Biochemist: The target is a bacterial DUF465 domain-containing protein, with this sequence: MSADLINIDSIMGQNHDLQHEFPEFSELIDRLWETDENFAHLADDYTRLNREVIRIEKGVEPRDNQYCEDVKKKRLLHKDRIYAVLISN

The starting design is a 66-residue minibinder: MVKKKVRKEFKKKGLSEREINRYIMIMRIIAIMAETEEEKEEFLKKIPQLKPYAKDIEEFKKEILA

Co-folded model of the target and the binder:
């Protein structure tokens, strides 16, 4: 008997969460985040960076354009590292 | 500690391992994203299944952000 997975879209929207970025890896992301400490650190850091970009873009935490671009670069680097982990599983 | 307690409760409710991993992942995301109690409650309105775990989310926050 399976139950429906909760819909992360209703919680996160279009906020660059990992489930939106890698829908084909949805089950693997759920599992590795819980079971793999190194993956969990990458994913937590990605989530923190994503939160910071969201707050800057909403104006809750105003920053200059260069700072915002630097945070976006870090987010992309973490996304790439996460992808490398996902494809090697 | 928090993960084991919560997993046991979810297993008792009959959730699959995939569902449990998904709920715990969402608890981690809320713990990271919400800075205030008000923000946390806004997330929990969208996912009422996790409302009983508001205290557990705070414990996750301390572990993750420490």
């Amino acid at each position: 008997m399976s139950a429906d997975l909760i819909n992360i879209d209703s919680i996160m929207g279009q906020n660059h969460d990992l489930q939106h970025e890698f829908p084909e890896f949805s089950e693997l992301i759920d599992r590795l985040w819980e079971t793999d400490e190194n993956f969990a650190h990458l994913a937590d850091d990605y989530t923190r960076l994503n939160r910071e970009v969201i707050r800057i873009e909403k104006g809750v935490e105003p920053r200059d354009n260069q700072y915002c671009e630097d945070v976006k670069k870090k987010r992309l680097l973490h996304k790439d590292r996460i992808y490398a982990v996902l494809i090697s599983n | 500690m928090v993960k084991k307690k919560v997993r046991k409760e979810f297993k008792k409710k009959g959730l699959s391992e995939r569902e449990i991993n998904r709920y715990i992942m969402i608890m981690r995301i809320i713990a990271i994203m919400a800075e205030t109690e008000e923000e946390k409650e806004e997330f929990l309105k969208k996912i009422p299944q996790l409302k009983p775990y508001a205290k557990d989310i705070e414990e996750f926050k301390k572990e993750i952000l420490a």

Where do the two meet?

Structural biologist: Mostly along the binder's second helix. It lies across the target's Leu5 and Ile6, in a loop, and a helical surface that includes Ile11, Met12 and Trp33. Around these nonpolar residues, the target presents acidic Asp30, Glu34 and Asp44 and basic Arg48, Arg51 and Arg55. Every structure here, and every gain, loss or tie, is estimated by computation rather than measured.

Biochemist: Take Glu39Asp. Glu39, in the binder's third helix, forms a salt bridge with the target's Arg55. What does shortening it do?

Structural biologist: It is predicted to improve binding, and the variant becomes the incumbent, the design that further swaps build on. Asp39 has no stable contact with the target. Binder Arg22 gains a salt bridge to target Glu34, while binder Lys3 and Arg7 lose their links to it. These exchanges don't clearly explain the gain.

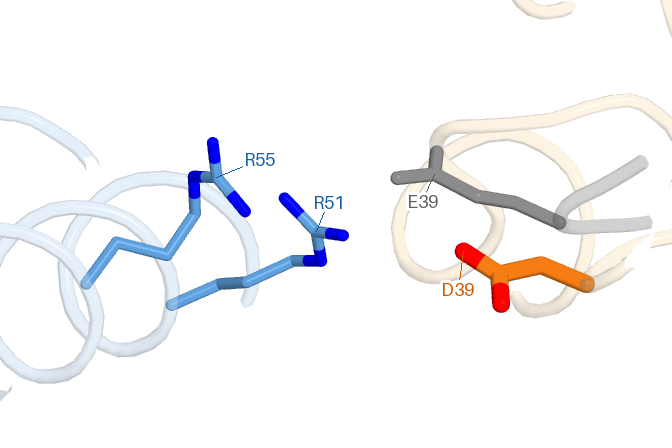
Glu39Asp near target Arg51 and Arg55, with the old side chain gray, the new one orange and target residues blue. Dashes in these pictures mark polar contacts in a single prediction; the text follows the consensus of the predictions, so the two can differ.

Biochemist: What about Met33Phe + Glu35Asp? In the binder, Met33 of the second helix rests against target Met12, Asn15 and Arg51, and its backbone hydrogen-bonds to Arg51. Glu35, in the following loop, pairs with target Arg51 and Arg55.

Structural biologist: The pair is predicted to impair binding severely, so the incumbent stays. No reliable bound arrangement emerges, and this variant alone can't tell us which swap is responsible.

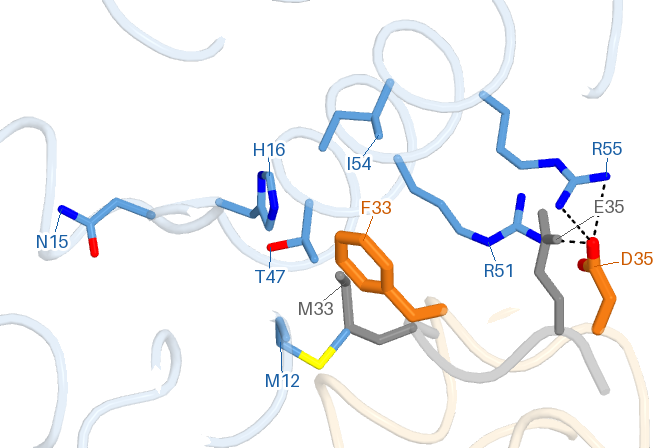
Met33Phe + Glu35Asp, with target residues including Met12, Arg51 and Arg55.

Biochemist: And Met33Phe by itself, changing only the side chain that lies against target Met12, Asn15 and Arg51?

Structural biologist: That is enough to impair predicted binding sharply, and it is dropped. Again the binder can't be placed with confidence. Methionine can bend to fit between its neighbors, where a rigid ring probably cannot.

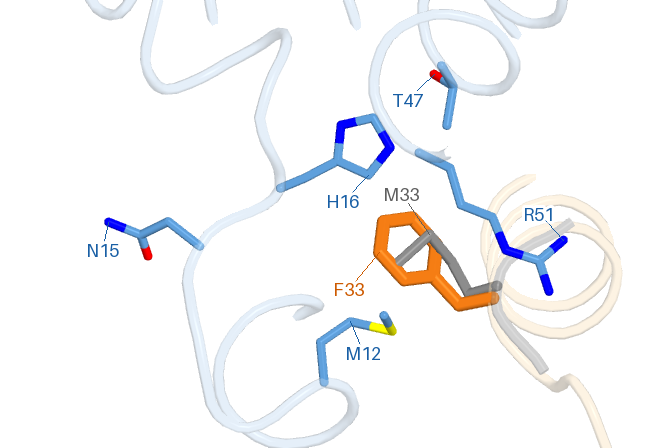
Met33Phe, with target residues including Met12, Asn15 and Arg51.

Biochemist: Consider Met25Arg + Met33Tyr. Binder Met25, also in the second helix, touches target Ile8, Trp33 and Glu34, and Met33 has the same contacts as before.

Structural biologist: A large predicted loss of binding rules this variant out. There is no trustworthy complex to inspect. Another ring at 33 would fit the phenylalanine result, but a charge beside target Ile8 and Trp33 could also contribute.

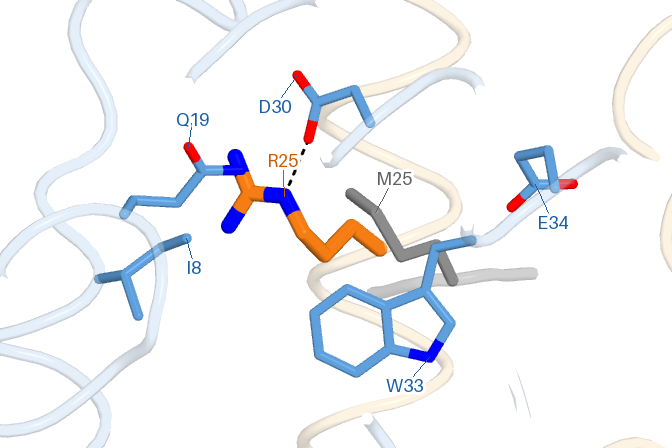
The Met25Arg swap of this pair, with target residues including Ile8, Trp33 and Glu34.

Biochemist: Suppose Met25Ala trims away the side chain that reaches target Ile8, Trp33 and Glu34.

Structural biologist: Predicted binding is about the same, and the incumbent holds. Ala25 only grazes target Gln19, Asp30 and Trp33. Elsewhere, binder Arg7 regains its salt bridge to target Glu34 as Arg22 gives one up. The methionine's packing seems dispensable.

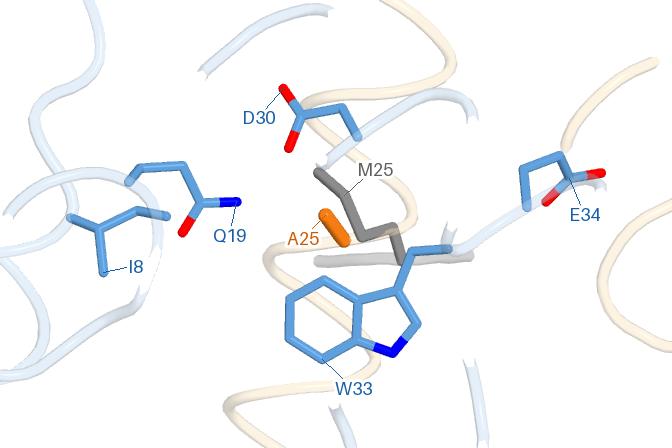
Met25Ala, with target residues including Ile8, Asp30 and Trp33.

Biochemist: Now Met25Ala + Ile47Val, which combines that trim with a change at binder Ile47, a loop residue touching target Ile6 and Ile11.

Structural biologist: Together they are predicted to improve binding, and both are carried forward. Val47 keeps the contact with Ile11 and lets go of Ile6, while Ala25 again makes only light contact. Since Met25Ala alone was neutral, the valine appears to make the difference, at least alongside Ala25. The contacts don't show why.

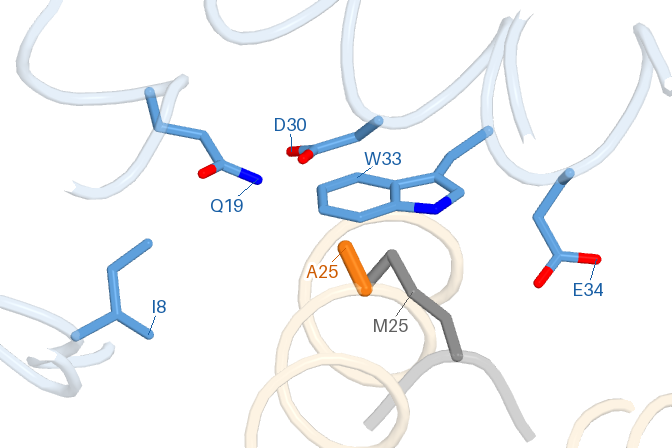
The Met25Ala swap of this pair, with target residues including Gln19, Asp30 and Trp33.

Biochemist: Binder Ile29, in the second helix, sits against target Met12 and Trp33. How does Ile29Glu fare?

Structural biologist: It is predicted to impair binding greatly and is set aside. No convincing docked structure remains. A carboxylate between those nonpolar side chains would probably lose its water with little compensation.

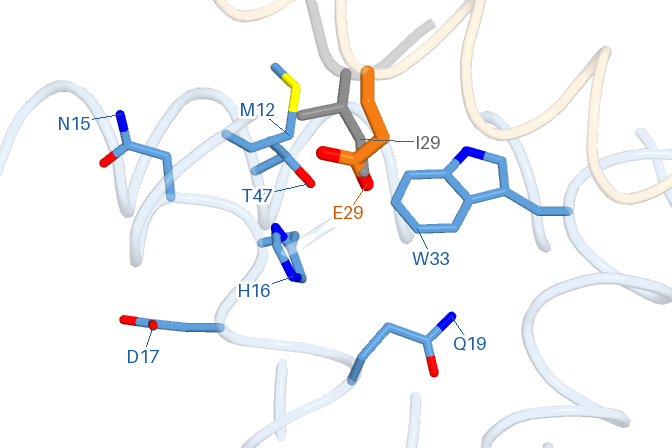
Ile29Glu, with target residues including Met12 and Trp33.

Biochemist: What of Asn21Ala? Earlier in that helix, binder Asn21 leans on target Asp30.

Structural biologist: This swap improves predicted binding and joins the incumbent. Ala21 still touches Asp30, and binder Arg18 now forms a salt bridge with that aspartate. The smaller side chain may make room for the arginine, and alanine also suits a helix better than asparagine does.

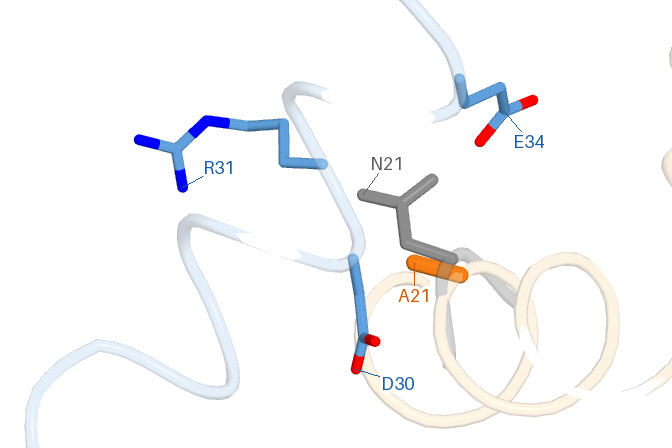
Asn21Ala, with target Asp30, Arg31 and Glu34.

Biochemist: Then Arg18Lys. Besides that bridge to target Asp30, binder Arg18 contacts target Leu5 and Glu27.

Structural biologist: The prediction is essentially unchanged, so arginine stays. Lys18 touches Glu27 and makes its salt bridge there instead. Either positive side chain can apparently find a partner on this acidic stretch.

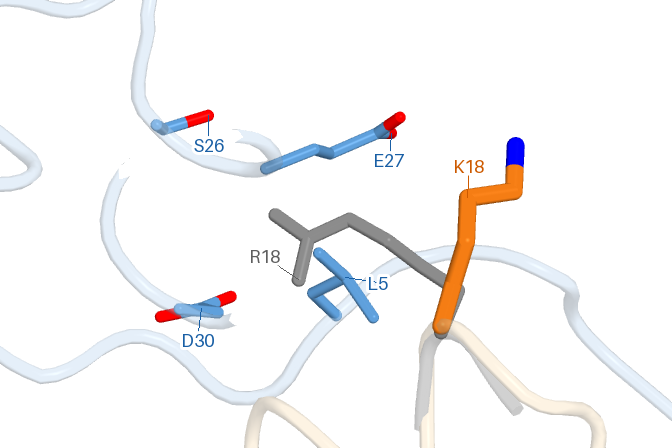
Arg18Lys, with target Leu5, Ser26, Glu27 and Asp30.

Biochemist: What does Glu35Asp do on its own? Binder Glu35 lies against target Arg51 and Arg55 and forms salt bridges with them.

Structural biologist: It leaves predicted binding roughly level and isn't adopted. Asp35 preserves the salt bridges, and the backbone of binder Met33 picks up a hydrogen bond to Arg51. Either length of acid seems to serve, which supports phenylalanine as the problem in the earlier pair.

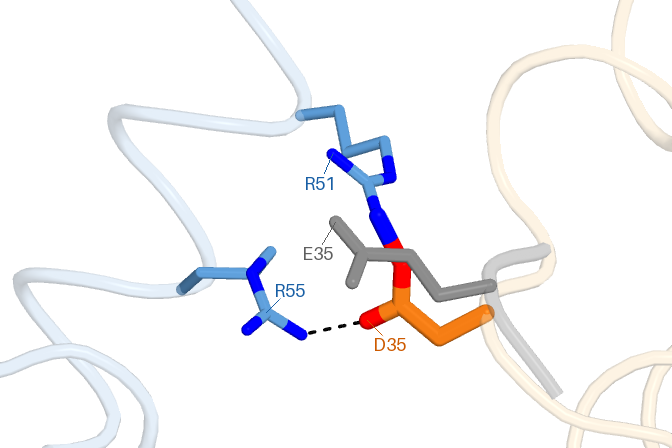
Glu35Asp, with target Arg51 and Arg55.

Biochemist: Binder Ile32, in the second helix, contacts target Asp44, Thr47 and Arg48, with a backbone hydrogen bond to Arg51. What happens with Ile32Lys?

Structural biologist: Binding is predicted to be badly impaired, and the isoleucine stays. The variant has no dependable binding geometry. Although Asp44 offers an opposite charge, lysine would also lie near Arg48, and it probably fills this space less well than a compact nonpolar group.

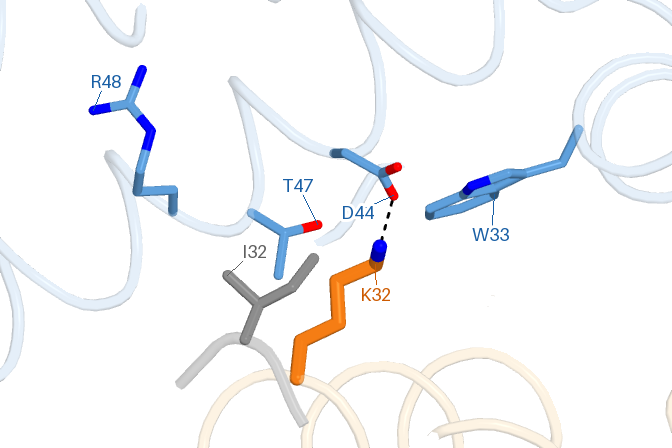
Ile32Lys, with target Trp33, Asp44, Thr47 and Arg48.

Biochemist: How about Phe43Tyr + Leu65Phe? They are in the binder's third and fourth helices, and neither holds a steady contact with the target in the incumbent.

Structural biologist: The combination is predicted to improve binding and becomes the new incumbent. Tyr43 settles against target Ile11 and Met12, and Phe65 against target Arg48. Binder Arg18 also switches its salt bridge from target Asp30 to Glu27. The larger side chains plausibly extend the interface, though neither can be credited separately.

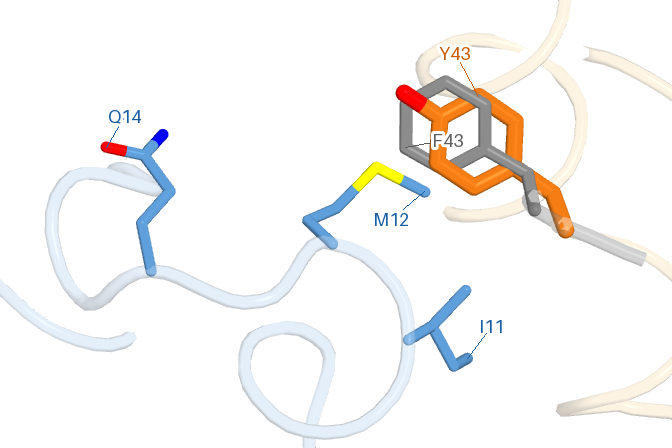
The Phe43Tyr swap of this pair, with target Ile11, Met12 and Gln14.

Biochemist: Lys11Glu reverses a charge in the binder's first helix, where Lys11 makes no lasting contact with the target. Does it matter?

Structural biologist: Yes, it improves predicted binding and is kept. Glu11 doesn't engage the target either, but binder Arg18 regains its bridge to target Asp30, and binder Glu35 packs against target Arg51 again. The effect is presumably indirect, perhaps through charge balance within this lysine-rich helix. The contacts don't establish a cause.

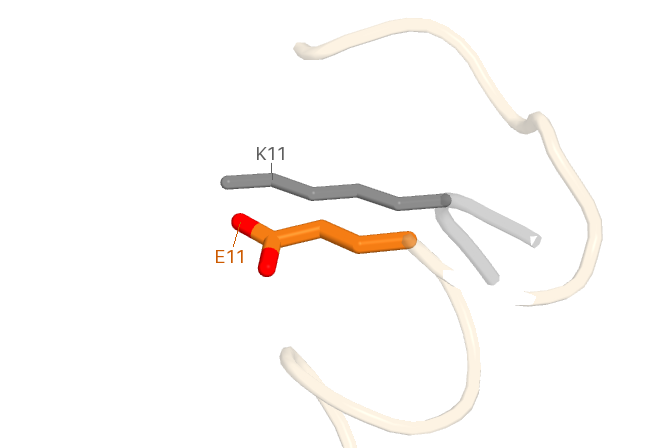
Lys11Glu, with no target residue close enough to be drawn.

Biochemist: In the binder's fourth helix, Ile64 touches target Asp44, and its backbone hydrogen-bonds to target Arg48. What follows from Ile64Glu?

Structural biologist: The swap is predicted to impair binding and isn't retained. Glu64 has no persistent target contact, and more distant links go too, including binder Arg18's bridge to target Asp30. Repulsion from Asp44 may push this end of the binder out of position.

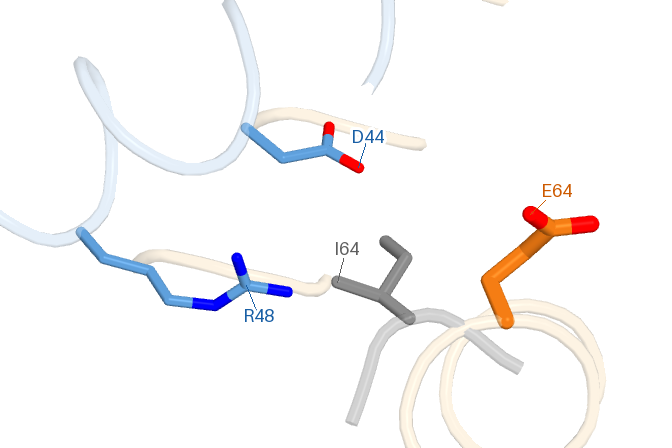
Ile64Glu, with target Asp44 and Arg48.

Biochemist: Back at binder Ile32, against target Asp44, Thr47 and Arg48, what about the uncharged swap Ile32Gln?

Structural biologist: It heavily impairs predicted binding, so the incumbent stands. Gln32 hydrogen-bonds to Asp44 and keeps both the Thr47 contact and the backbone bond to Arg51, but no longer packs against Arg48. Binder Ile64 loses its bond to Arg48, and binder Ile29 slips off target Ile8. Taken with lysine, this suggests the position needs nonpolar bulk, which a new hydrogen bond doesn't replace.

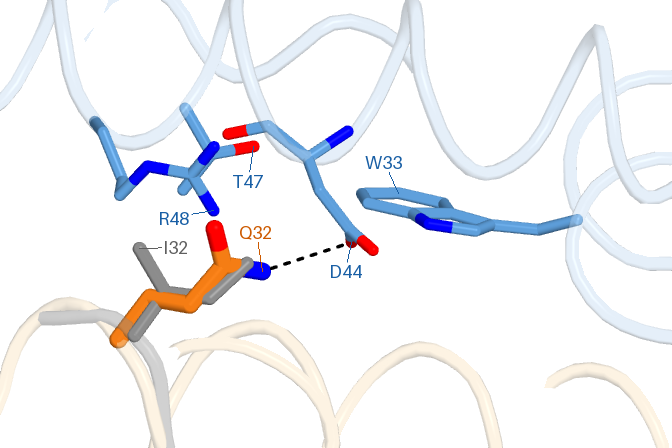
Ile32Gln, with target Trp33, Asp44, Thr47 and Arg48.

Biochemist: And Arg22Leu? From the second helix, binder Arg22 touches target Leu5 and Ile8, hydrogen-bonds to the backbone of Ile6 and forms a salt bridge with Asp30.

Structural biologist: Here the prediction is for impaired binding, and arginine remains. Leu22 merely brushes those residues and can make neither polar link. Arginine probably suits the spot because its long stem packs while its tip ties the target's loop to Asp30.

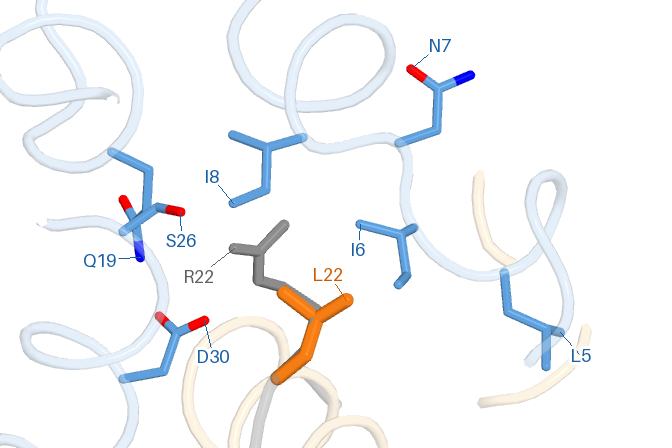
Arg22Leu, with target residues including Leu5, Ile6, Ile8 and Asp30.

Biochemist: Binder Ile24, in the same helix, only skims target Glu34. What does Ile24Tyr do?

Structural biologist: It is predicted to impair binding markedly and is rejected. Tyr24 does pack against target Trp33 and Glu34, so the contacts don't explain the loss. The ring might strain the binder's own packing.

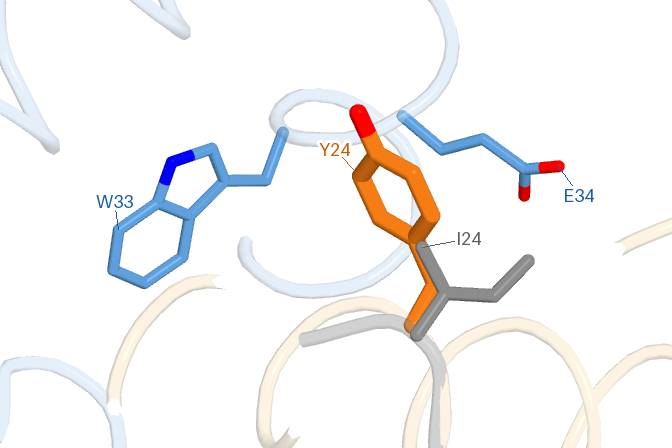
Ile24Tyr, with target Trp33 and Glu34.

Biochemist: What about Met33Glu? Binder Met33 now lies against target Met12, Thr47 and Arg51.

Structural biologist: Predicted binding is impaired, though less drastically than with phenylalanine, and methionine stays. Glu33 keeps those neighbors and forms a backbone hydrogen bond to Arg51, while binder Ile32 loses its own. A flexible chain seems to fit better than a ring, but a charge beside Met12 is probably costly, and no salt bridge to Arg51 offsets it.

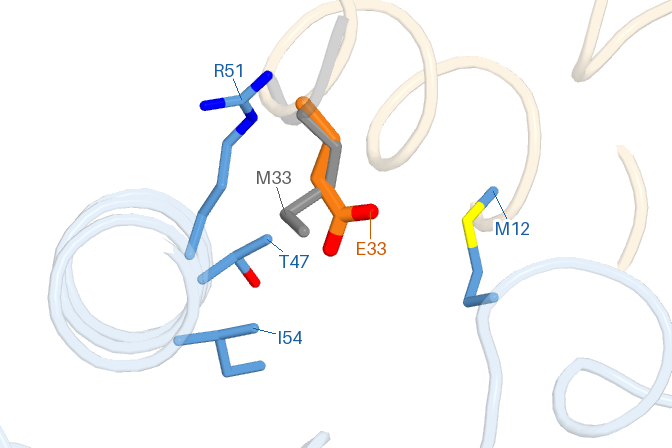
Met33Glu, with target Met12, Thr47, Arg51 and Ile54.

Biochemist: Which design comes out best overall?

Structural biologist: The one carrying Lys11Glu + Asn21Ala + Met25Ala + Glu39Asp + Phe43Tyr + Ile47Val + Leu65Phe. It is predicted to bind far better than the start, with a confidently modelled interface. Its sequence is: MVKKKVRKEFEKKGLSEREIARYIAIMRIIAIMAETEEDKEEYLKKVPQLKPYAKDIEEFKKEIFA

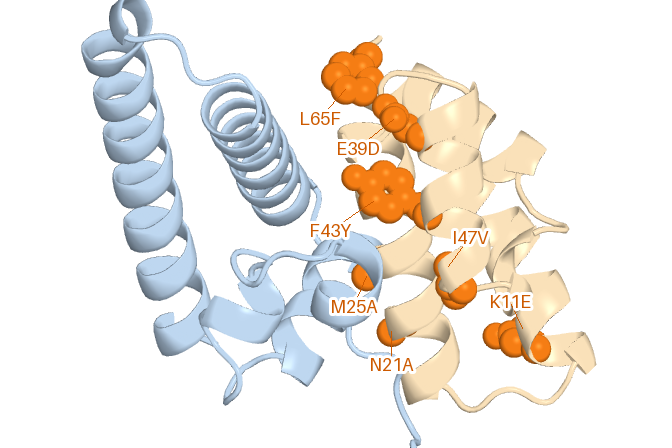
The whole final complex, with the target pale blue, the binder pale orange and side chains that differ from the start as orange spheres.

Biochemist: So what does this target want from a binder?

Structural biologist: The predictions favor a nonpolar face on the binder's second helix: Ile29 against target Met12 and Trp33, Ile32 against target Asp44, Thr47 and Arg48, and flexible Met33 between target Met12 and Arg51. Charged partners flank it, with binder Arg22 reaching target Asp30 and the Ile6 backbone, arginine or lysine at 18 facing target Glu27 and Asp30, and either acid at 35 meeting target Arg51 and Arg55.

They also favor alanine at binder position 21, valine at 47 alongside Ala25, isoleucine at 64, and Tyr43 and Phe65 as a pair. Glu11 and Asp39 help without steady target contacts. The changes they disfavor are a charge at binder position 29, a polar or charged side chain at 32, a ring or an acid at 33, tyrosine at 24, leucine at 22 and an acid at 64, beside the target's Asp44.